Target, a bacterial thiamine-binding protein domain-containing protein: MMVVAEISAFPIGEGESLSEPVAEVVKIIKESGLNYQIGAMATTVEGEWDQIIELFTRCRNKLIESSNRVYMSLKTDERKTETHGIAHKIKAVEEKI

Starting nanobody: EVQLVESGGGVVQPGGSLRLSCAASGFTFGNYAMYWYRQAAGIERELIAYILALGGTAYVDSVKGRFTISRDNSENTMYLQMNSLRAEDTGLYYCARGGGGEGVSYESPEDRYHWGQGTLVTVSS

A model of the two together, with the target as the first chain:
Amino acid sequence: MMVVAEISAFPIGEGESLSEPVAEVVKIIKESGLNYQIGAMATTVEGEWDQIIELFTRCRNKLIESSNRVYMSLKTDERKTETHGIAHKIKAVEEKI
Amino acid sequence: EVQLVESGGGVVQPGGSLRLSCAASGFTFGNYAMYWYRQAAGIERELIAYILALGGTAYVDSVKGRFTISRDNSENTMYLQMNSLRAEDTGLYYCARGGGGEGVSYESPEDRYHWGQGTLVTVSS
Repeated sequence: MMVVAEISAFPIGEGESLSEPVAEVVKIIKESGLNYQIGAMATTVEGEWDQIIELFTRCRNKLIESSNRVYMSLKTDERKTETHGIAHKIKAVEEKI
Repeated sequence: EVQLVESGGGVVQPGGSLRLSCAASGFTFGNYAMYWYRQAAGIERELIAYILALGGTAYVDSVKGRFTISRDNSENTMYLQMNSLRAEDTGLYYCARGGGGEGVSYESPEDRYHWGQGTLVTVSS
């Protein structure tokens, strides 16, 4: 069963650039073997629930290595249907325009 | 180049055991979820188990309690221990790595996977 998830993860700290820790999180997502879409505010990923949760955990583990405070959020959309995922959601909107 | 090479298949009697191996190269093995699929004659490949990068496992109901998936990241190898084998377990067993990628796709996720050549398991009396 496919889960569509939105992941947002940032370190919070004074005097540090945010671009390097965020790039490490993006690399973890890119190397996960899951389909993803990078957005301006968050990254969308699709996969099984366990895969999403582990990916989120790996992102947290990476950030906590170098930061005393990390801000994260996870939003999920899960359906018991064979037609679910990033491509399906976009196509459904395009067909209604 | 991503390469996956399965081994350990063979002929075994019902109730017997086999251990399959999947040797991986060409990517950072420890970062990826890895999968075992099987294909019986005349049937589409079916997922039977996967193991996550951090070691979490999942199984389809038909193999739960009989099959154990594991990985050794230092050896870039995934395993499938198959116990209490049955005739319906006969098939070609494939290891796979998620292909993943950015962007919209209307294809099945499995169309992006990297696949091994398969190893044959025959359970017959």

The site combined a target loop and strand, from Gly33 to Gln37, with a polar helix face carrying Asp50, Gln51, Glu54 and Arg58. The nanobody's third binding loop, CDR3, ran along the strand, CDR2 lay against the helix, and CDR1 reached from that helix to target Glu31 and Ser32. Residues are numbered sequentially along each chain, not by an antibody scheme.

All structures and effects on binding described here were computed, not measured in an experiment.

## Design 1: E102N

Glu102 in CDR3 rested against target Tyr36 and Gln37 and hydrogen-bonded to the latter. With asparagine there, predicted affinity was much lower than for the starting design. No reliable pose emerged, but the shorter, neutral side chain may have lacked the reach to engage the strand.

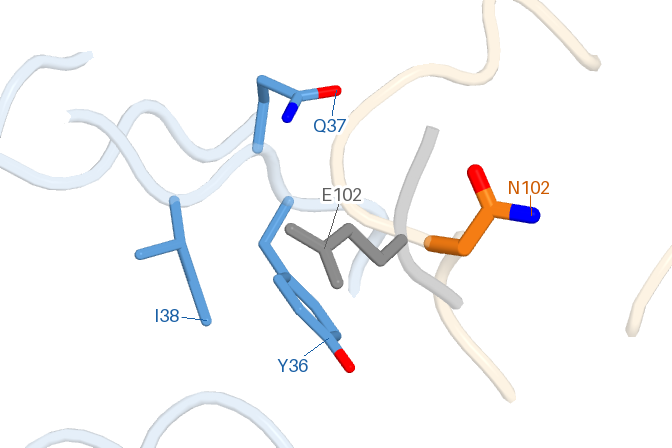
E102N on the earlier pose, with the old side chain gray, the new one orange, and target Tyr36, Gln37 and Ile38 blue. In every panel, a dashed line is a polar contact in that particular model; the text counts only contacts that most of the models share.

## Design 2: L54D

Leu54 in CDR2 lay across target Glu54 and Arg58, its backbone hydrogen-bonded to Glu54. Swapping in aspartate made the modelled interaction much weaker. The binder's placement became uncertain, plausibly because a short acid removed nonpolar packing and put negative charge beside target Glu54.

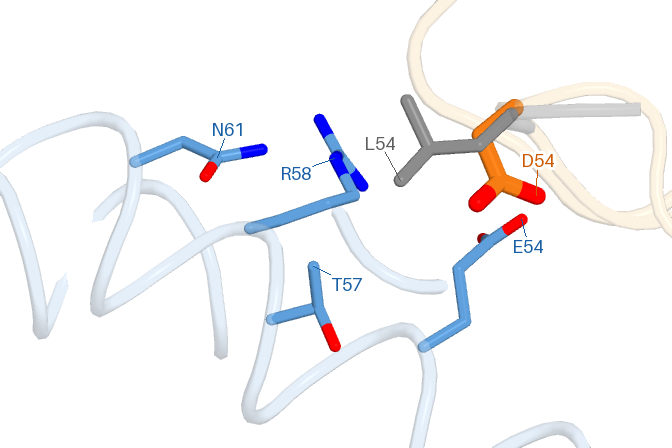
L54D on the earlier pose, with target Glu54, Thr57, Arg58 and Asn61.

## Design 3: R112W

Arg112 in CDR3 hydrogen-bonded to target Asn35. The tryptophan variant was predicted to bind far worse than the start. It gave no trustworthy contacts to inspect, though a bulky ring could have disturbed the shape of CDR3.

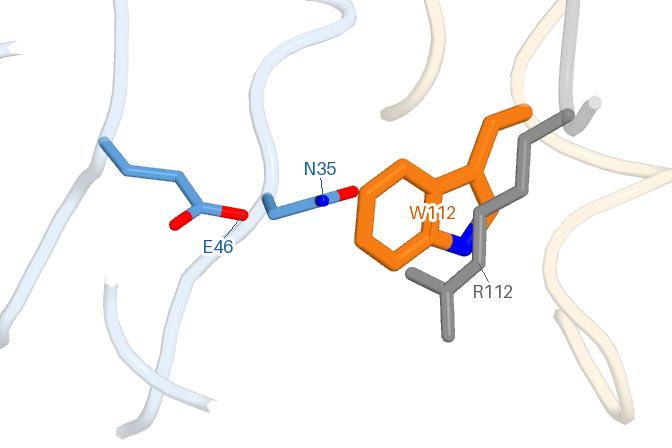
R112W on the earlier pose, with target Asn35 and Glu46.

## Design 4: S105M

Ser105 in CDR3 only grazed target Ala87. The modelled interface deteriorated with methionine, and the pose was left in doubt. A small polar residue may fit this stretch of loop more easily than a long nonpolar one.

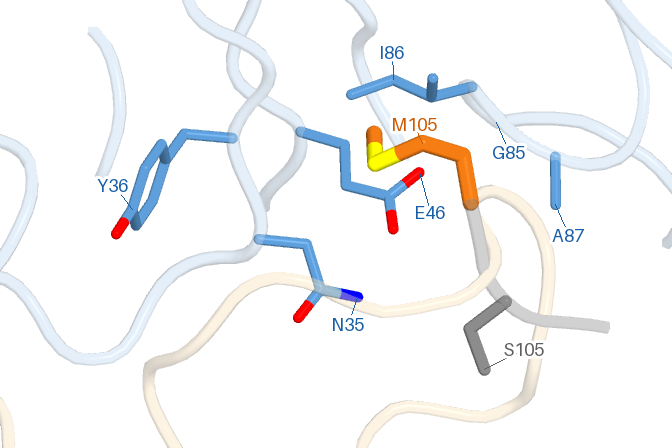
S105M on the earlier pose, with target Asn35, Tyr36, Glu46 and Gly85 to Ala87.

## Design 5: L52K

Leu52 in CDR2 nestled against target Asp50, Gln51 and Glu54. Lysine lowered predicted affinity sharply and left no convincing pose. Although a positive charge looks suited to these acidic neighbors, leucine's particular shape probably mattered more.

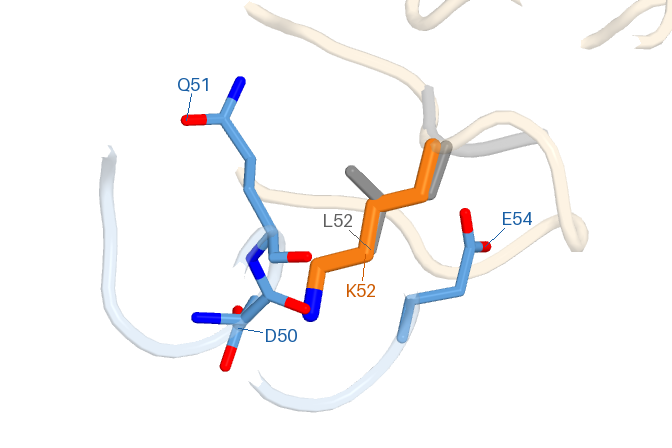
L52K on the earlier pose, with target Asp50, Gln51 and Glu54.

## Design 6: Y50G

Tyr50 in CDR2 leaned on target Glu48. With glycine, the modelled interaction got much weaker, and the binder could not be placed reliably. Deleting the ring likely left a gap and may also have loosened the base of CDR2.

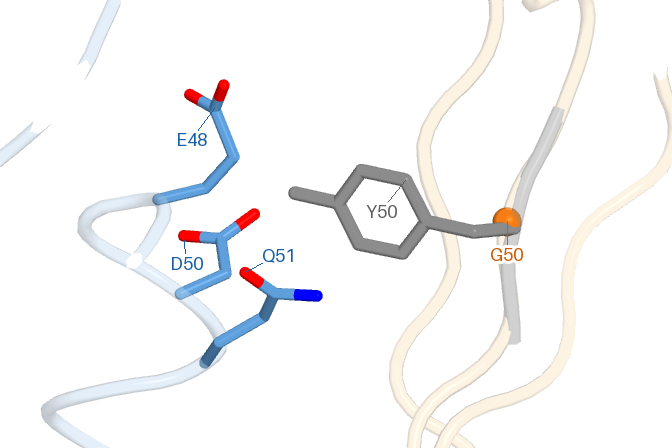
Y50G on the earlier pose, with target Glu48, Asp50 and Gln51.

## Design 7: G101T

Gly101 in CDR3 made a backbone-to-backbone hydrogen bond with target Tyr36. The threonine variant was predicted to bind far worse, so the start remained the best design so far. The new geometry was uncertain, but a branched side chain could have obstructed the close approach of the two backbones.

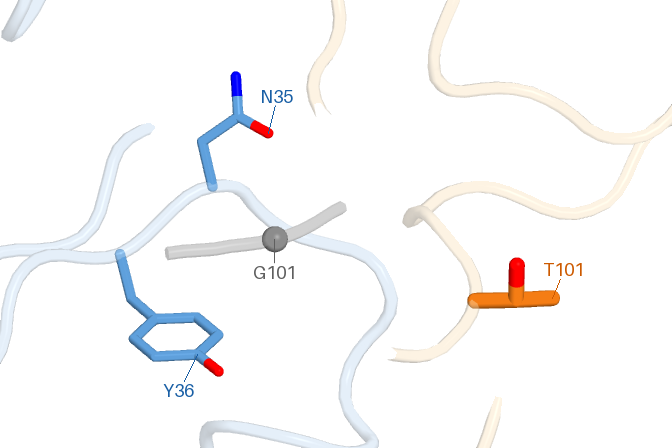
G101T on the earlier pose, with target Asn35 and Tyr36.

## Design 8: Y32T

Tyr32 in CDR1 covered target Glu31, Ser32 and Gly33. With threonine the modelled interface improved, and the swap was carried forward.

Thr32 touched target Ser32 and hydrogen-bonded to its backbone. The pose also shifted: target Asn35 lost its hydrogen bond to binder Arg112 and bonded instead to binder Tyr106 and the Gly101 backbone. The smaller side chain may have let the nanobody settle more comfortably.

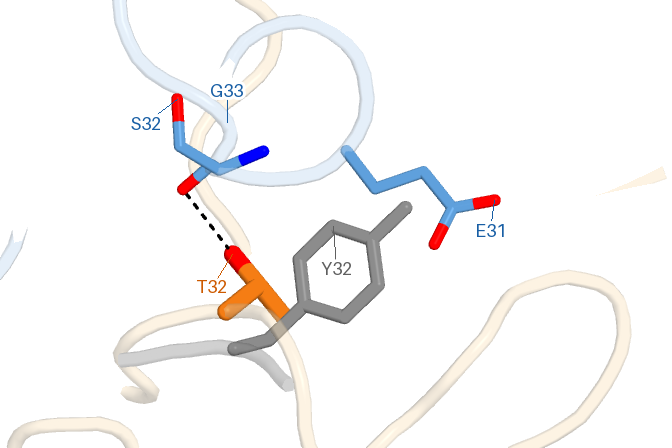
Y32T with target Glu31, Ser32 and Gly33.

## Design 9: R112P

Binder Arg112 now had no steady contact with the target. Replacing it with proline gave much lower predicted affinity than Y32T alone, with no dependable pose. Since tryptophan had also fared badly, arginine may support a CDR3 conformation that neither a bulky ring nor a constrained backbone preserves.

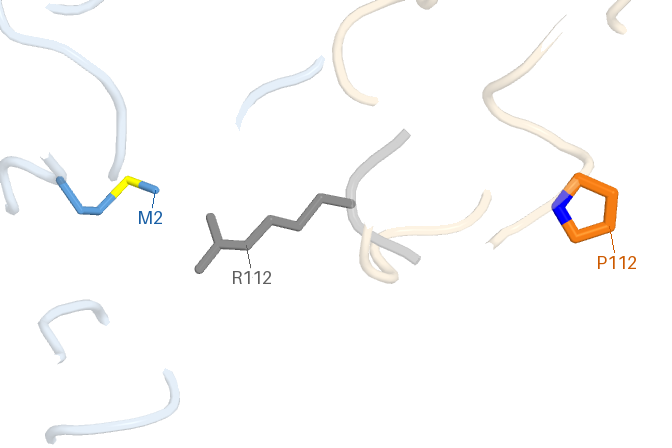
R112P on the earlier pose, with target Met2.

## Design 10: G103K

Gly103 in CDR3 also paired its backbone with that of target Tyr36. Lysine weakened the modelled interaction. The resulting contacts were unclear, but glycine can adopt backbone angles that strain other residues, and this pairing may depend on that freedom.

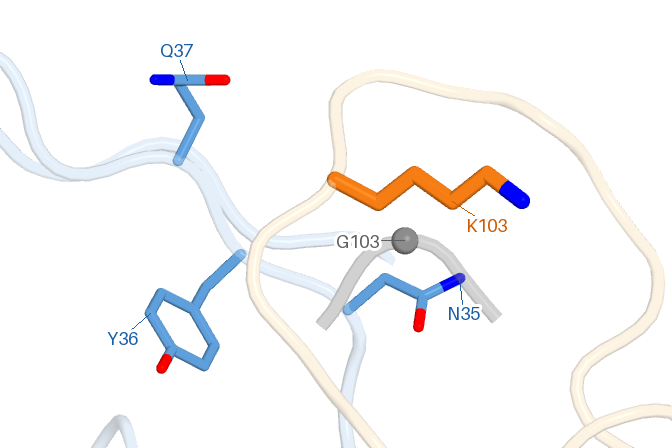
G103K with target Asn35, Tyr36 and Gln37.

## Design 11: G99R

Gly99 in CDR3 just brushed target Gly33. Predicted affinity was higher with arginine, making Y32T/G99R the best design so far.

Arg99 made only the same glancing contact. Meanwhile, binder Gly101 and Tyr106 lost their hydrogen bonds to target Asn35, and binder Thr32 lost its packing against target Ser32. The contacts did not explain the gain.

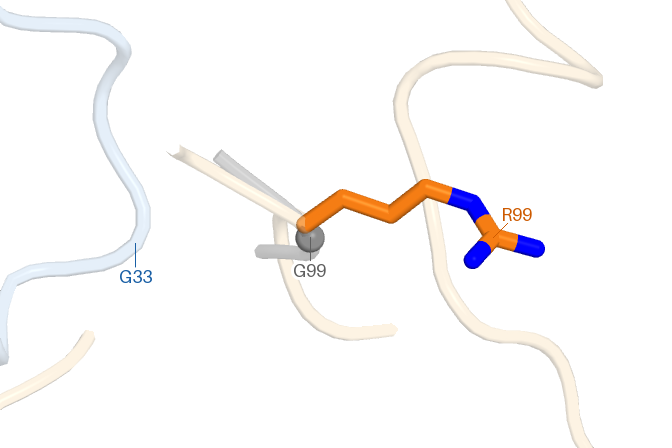
G99R with target Gly33.

## Design 12: E102V

By now, binder Glu102 lay along target Tyr36, Gln37 and Ile38, hydrogen-bonding to Gln37 and the Ile38 backbone. The valine variant was predicted to bind worse. Val102 touched only Tyr36, while binder Val104 traded packing against target Asn35 for a backbone hydrogen bond. Together with E102N, this suggested that glutamate's length and hydrogen-bonding tip were both useful.

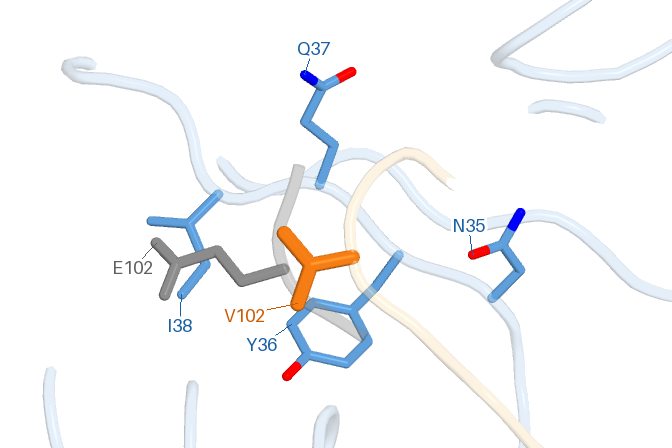
E102V with target Asn35, Tyr36, Gln37 and Ile38.

## Design 13: L54D

Binder Leu54, still against target Glu54 and Arg58, was swapped for aspartate again, this time in Y32T/G99R. The modelled interface deteriorated severely, and no clear pose emerged. The repeat pointed to a local mismatch that the other swaps did not relieve.

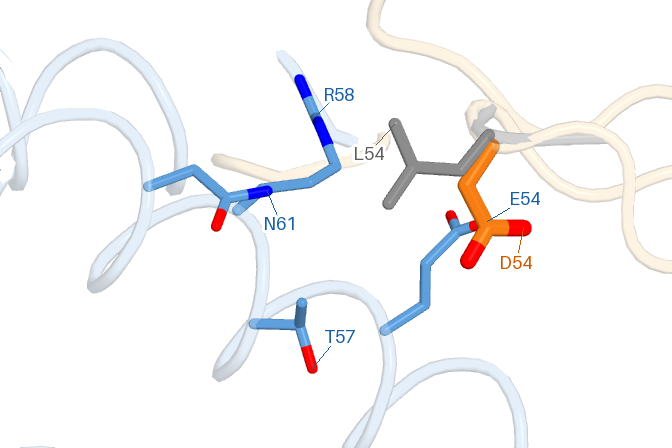
L54D on the earlier pose, with target Glu54, Thr57, Arg58 and Asn61.

## Design 14: F29L

Phe29 in CDR1 made no lasting target contact. With leucine, predicted affinity was lower. Leu29 stayed off the target too, and binder Leu54 gained packing against target Thr57, so the contacts offered no explanation. The aromatic ring may brace CDR1 from within.

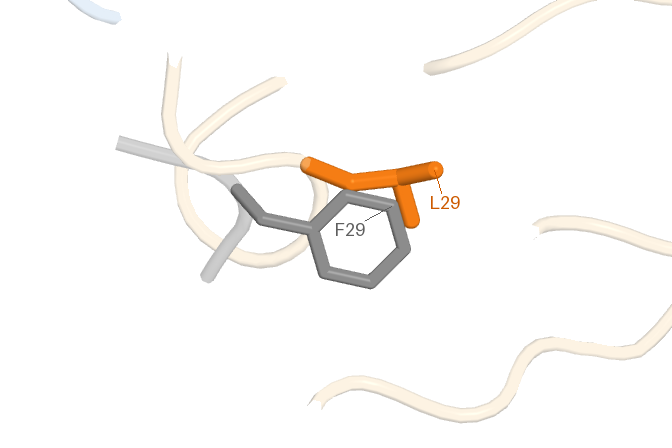
F29L, with no target residue close enough to draw.

## Design 15: L52I

Binder Leu52 still sat against target Asp50, Gln51 and Glu54. Its isomer, isoleucine, made the modelled interaction much weaker and left the pose unresolved. Isoleucine is similarly nonpolar but branches nearer the backbone, so this result, like L52K, suggested a need for leucine's shape.

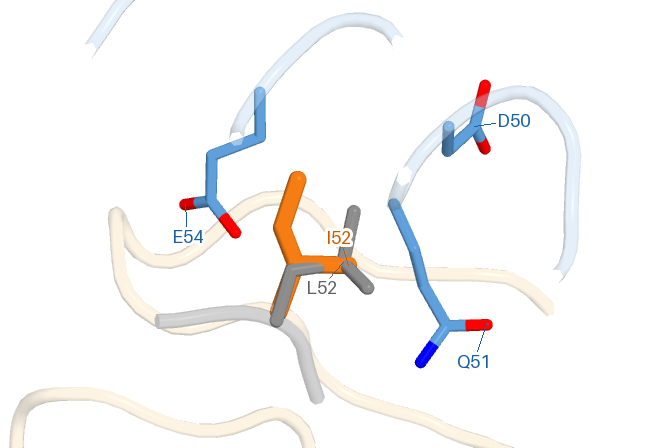
L52I with target Asp50, Gln51 and Glu54.

## Design 16: A58T

Ala58 in CDR2 had no steady partner on the target. The threonine variant was predicted to bind better, and the swap joined Y32T/G99R. Thr58 hydrogen-bonded to target Asp50, while binder Asn31 lost a side-chain hydrogen bond to target Arg58. A small polar group may suit the acidic surface better than alanine's methyl.

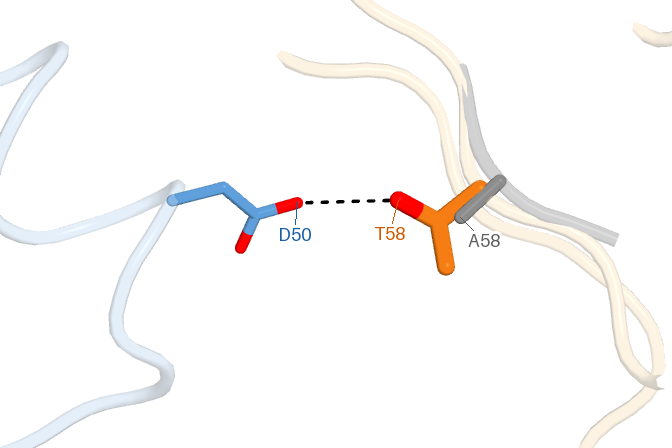
A58T with target Asp50.

## Design 17: L54K

Binder Leu54, lying over target Glu54 and Arg58, was swapped for lysine. The modelled interface deteriorated relative to the best design so far.

Lys54 kept the packing and backbone hydrogen bond but brought positive charge close to target Arg58, which lost its contact with binder Ala53. Lysine's long chain probably mimicked leucine better than aspartate had, yet beside an acid and a base, either charge risks repulsion.

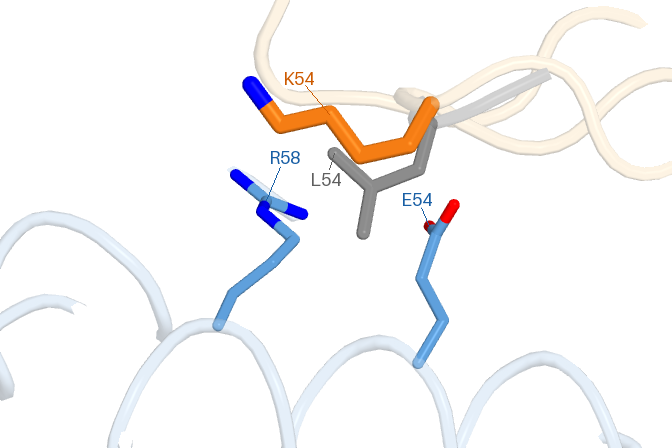
L54K with target Glu54 and Arg58, the old binder laid onto the new pose.

## Design 18: T58N

Binder Thr58 hydrogen-bonded to target Asp50. Predicted affinity was essentially unchanged with asparagine, and threonine stayed. Asn58 scarcely reached Asp50, so that hydrogen bond alone probably did not account for threonine's advantage over alanine.

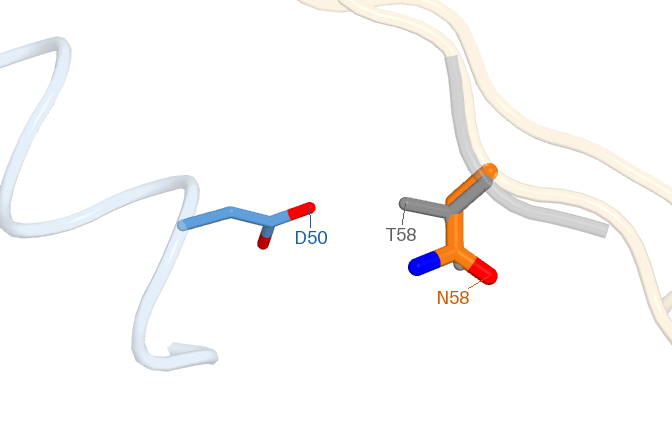
T58N with target Asp50.

## The design and its target

The best design overall was Y32T/G99R/A58T. It was predicted to bind far better than the start, with moderate confidence in its modelled interface.

Final sequence: EVQLVESGGGVVQPGGSLRLSCAASGFTFGNTAMYWYRQAAGIERELIAYILALGGTTYVDSVKGRFTISRDNSENTMYLQMNSLRAEDTGLYYCARGRGGEGVSYESPEDRYHWGQGTLVTVSS

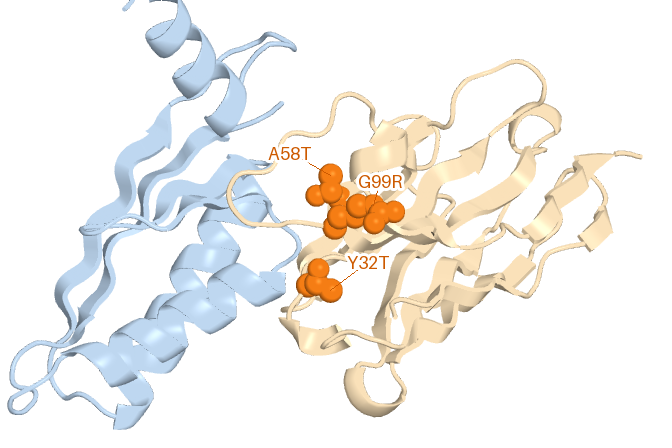
The final complex, with the target pale blue, the binder pale orange and side chains that differ from the start as orange spheres.

Along the target's loop and strand, the predictions favored backbone pairing through glycines: binder Gly100 with target Gly33, and binder Gly101 and Gly103 with target Tyr36. They also favored a long hydrogen-bond acceptor, binder Glu102, reaching target Gln37 and Ile38.

On the charged helix, they favored leucines at binder positions 52 and 54, Tyr50 (finally hydrogen-bonded to target Asp50), and a small polar residue at binder position 58. In CDR1, threonine was preferred to tyrosine at position 32, while the untested Asn31 and Tyr35 bonded to target Glu31 and Gln51, respectively. Binder Phe29, Arg99 and Arg112 were favored despite little or no target contact.

In the binder, the predictions argued against charge at 52 or 54, altered branching at 52, larger residues at 101, 103 or 105, a shorter side chain at 102, and removing the ring at 50.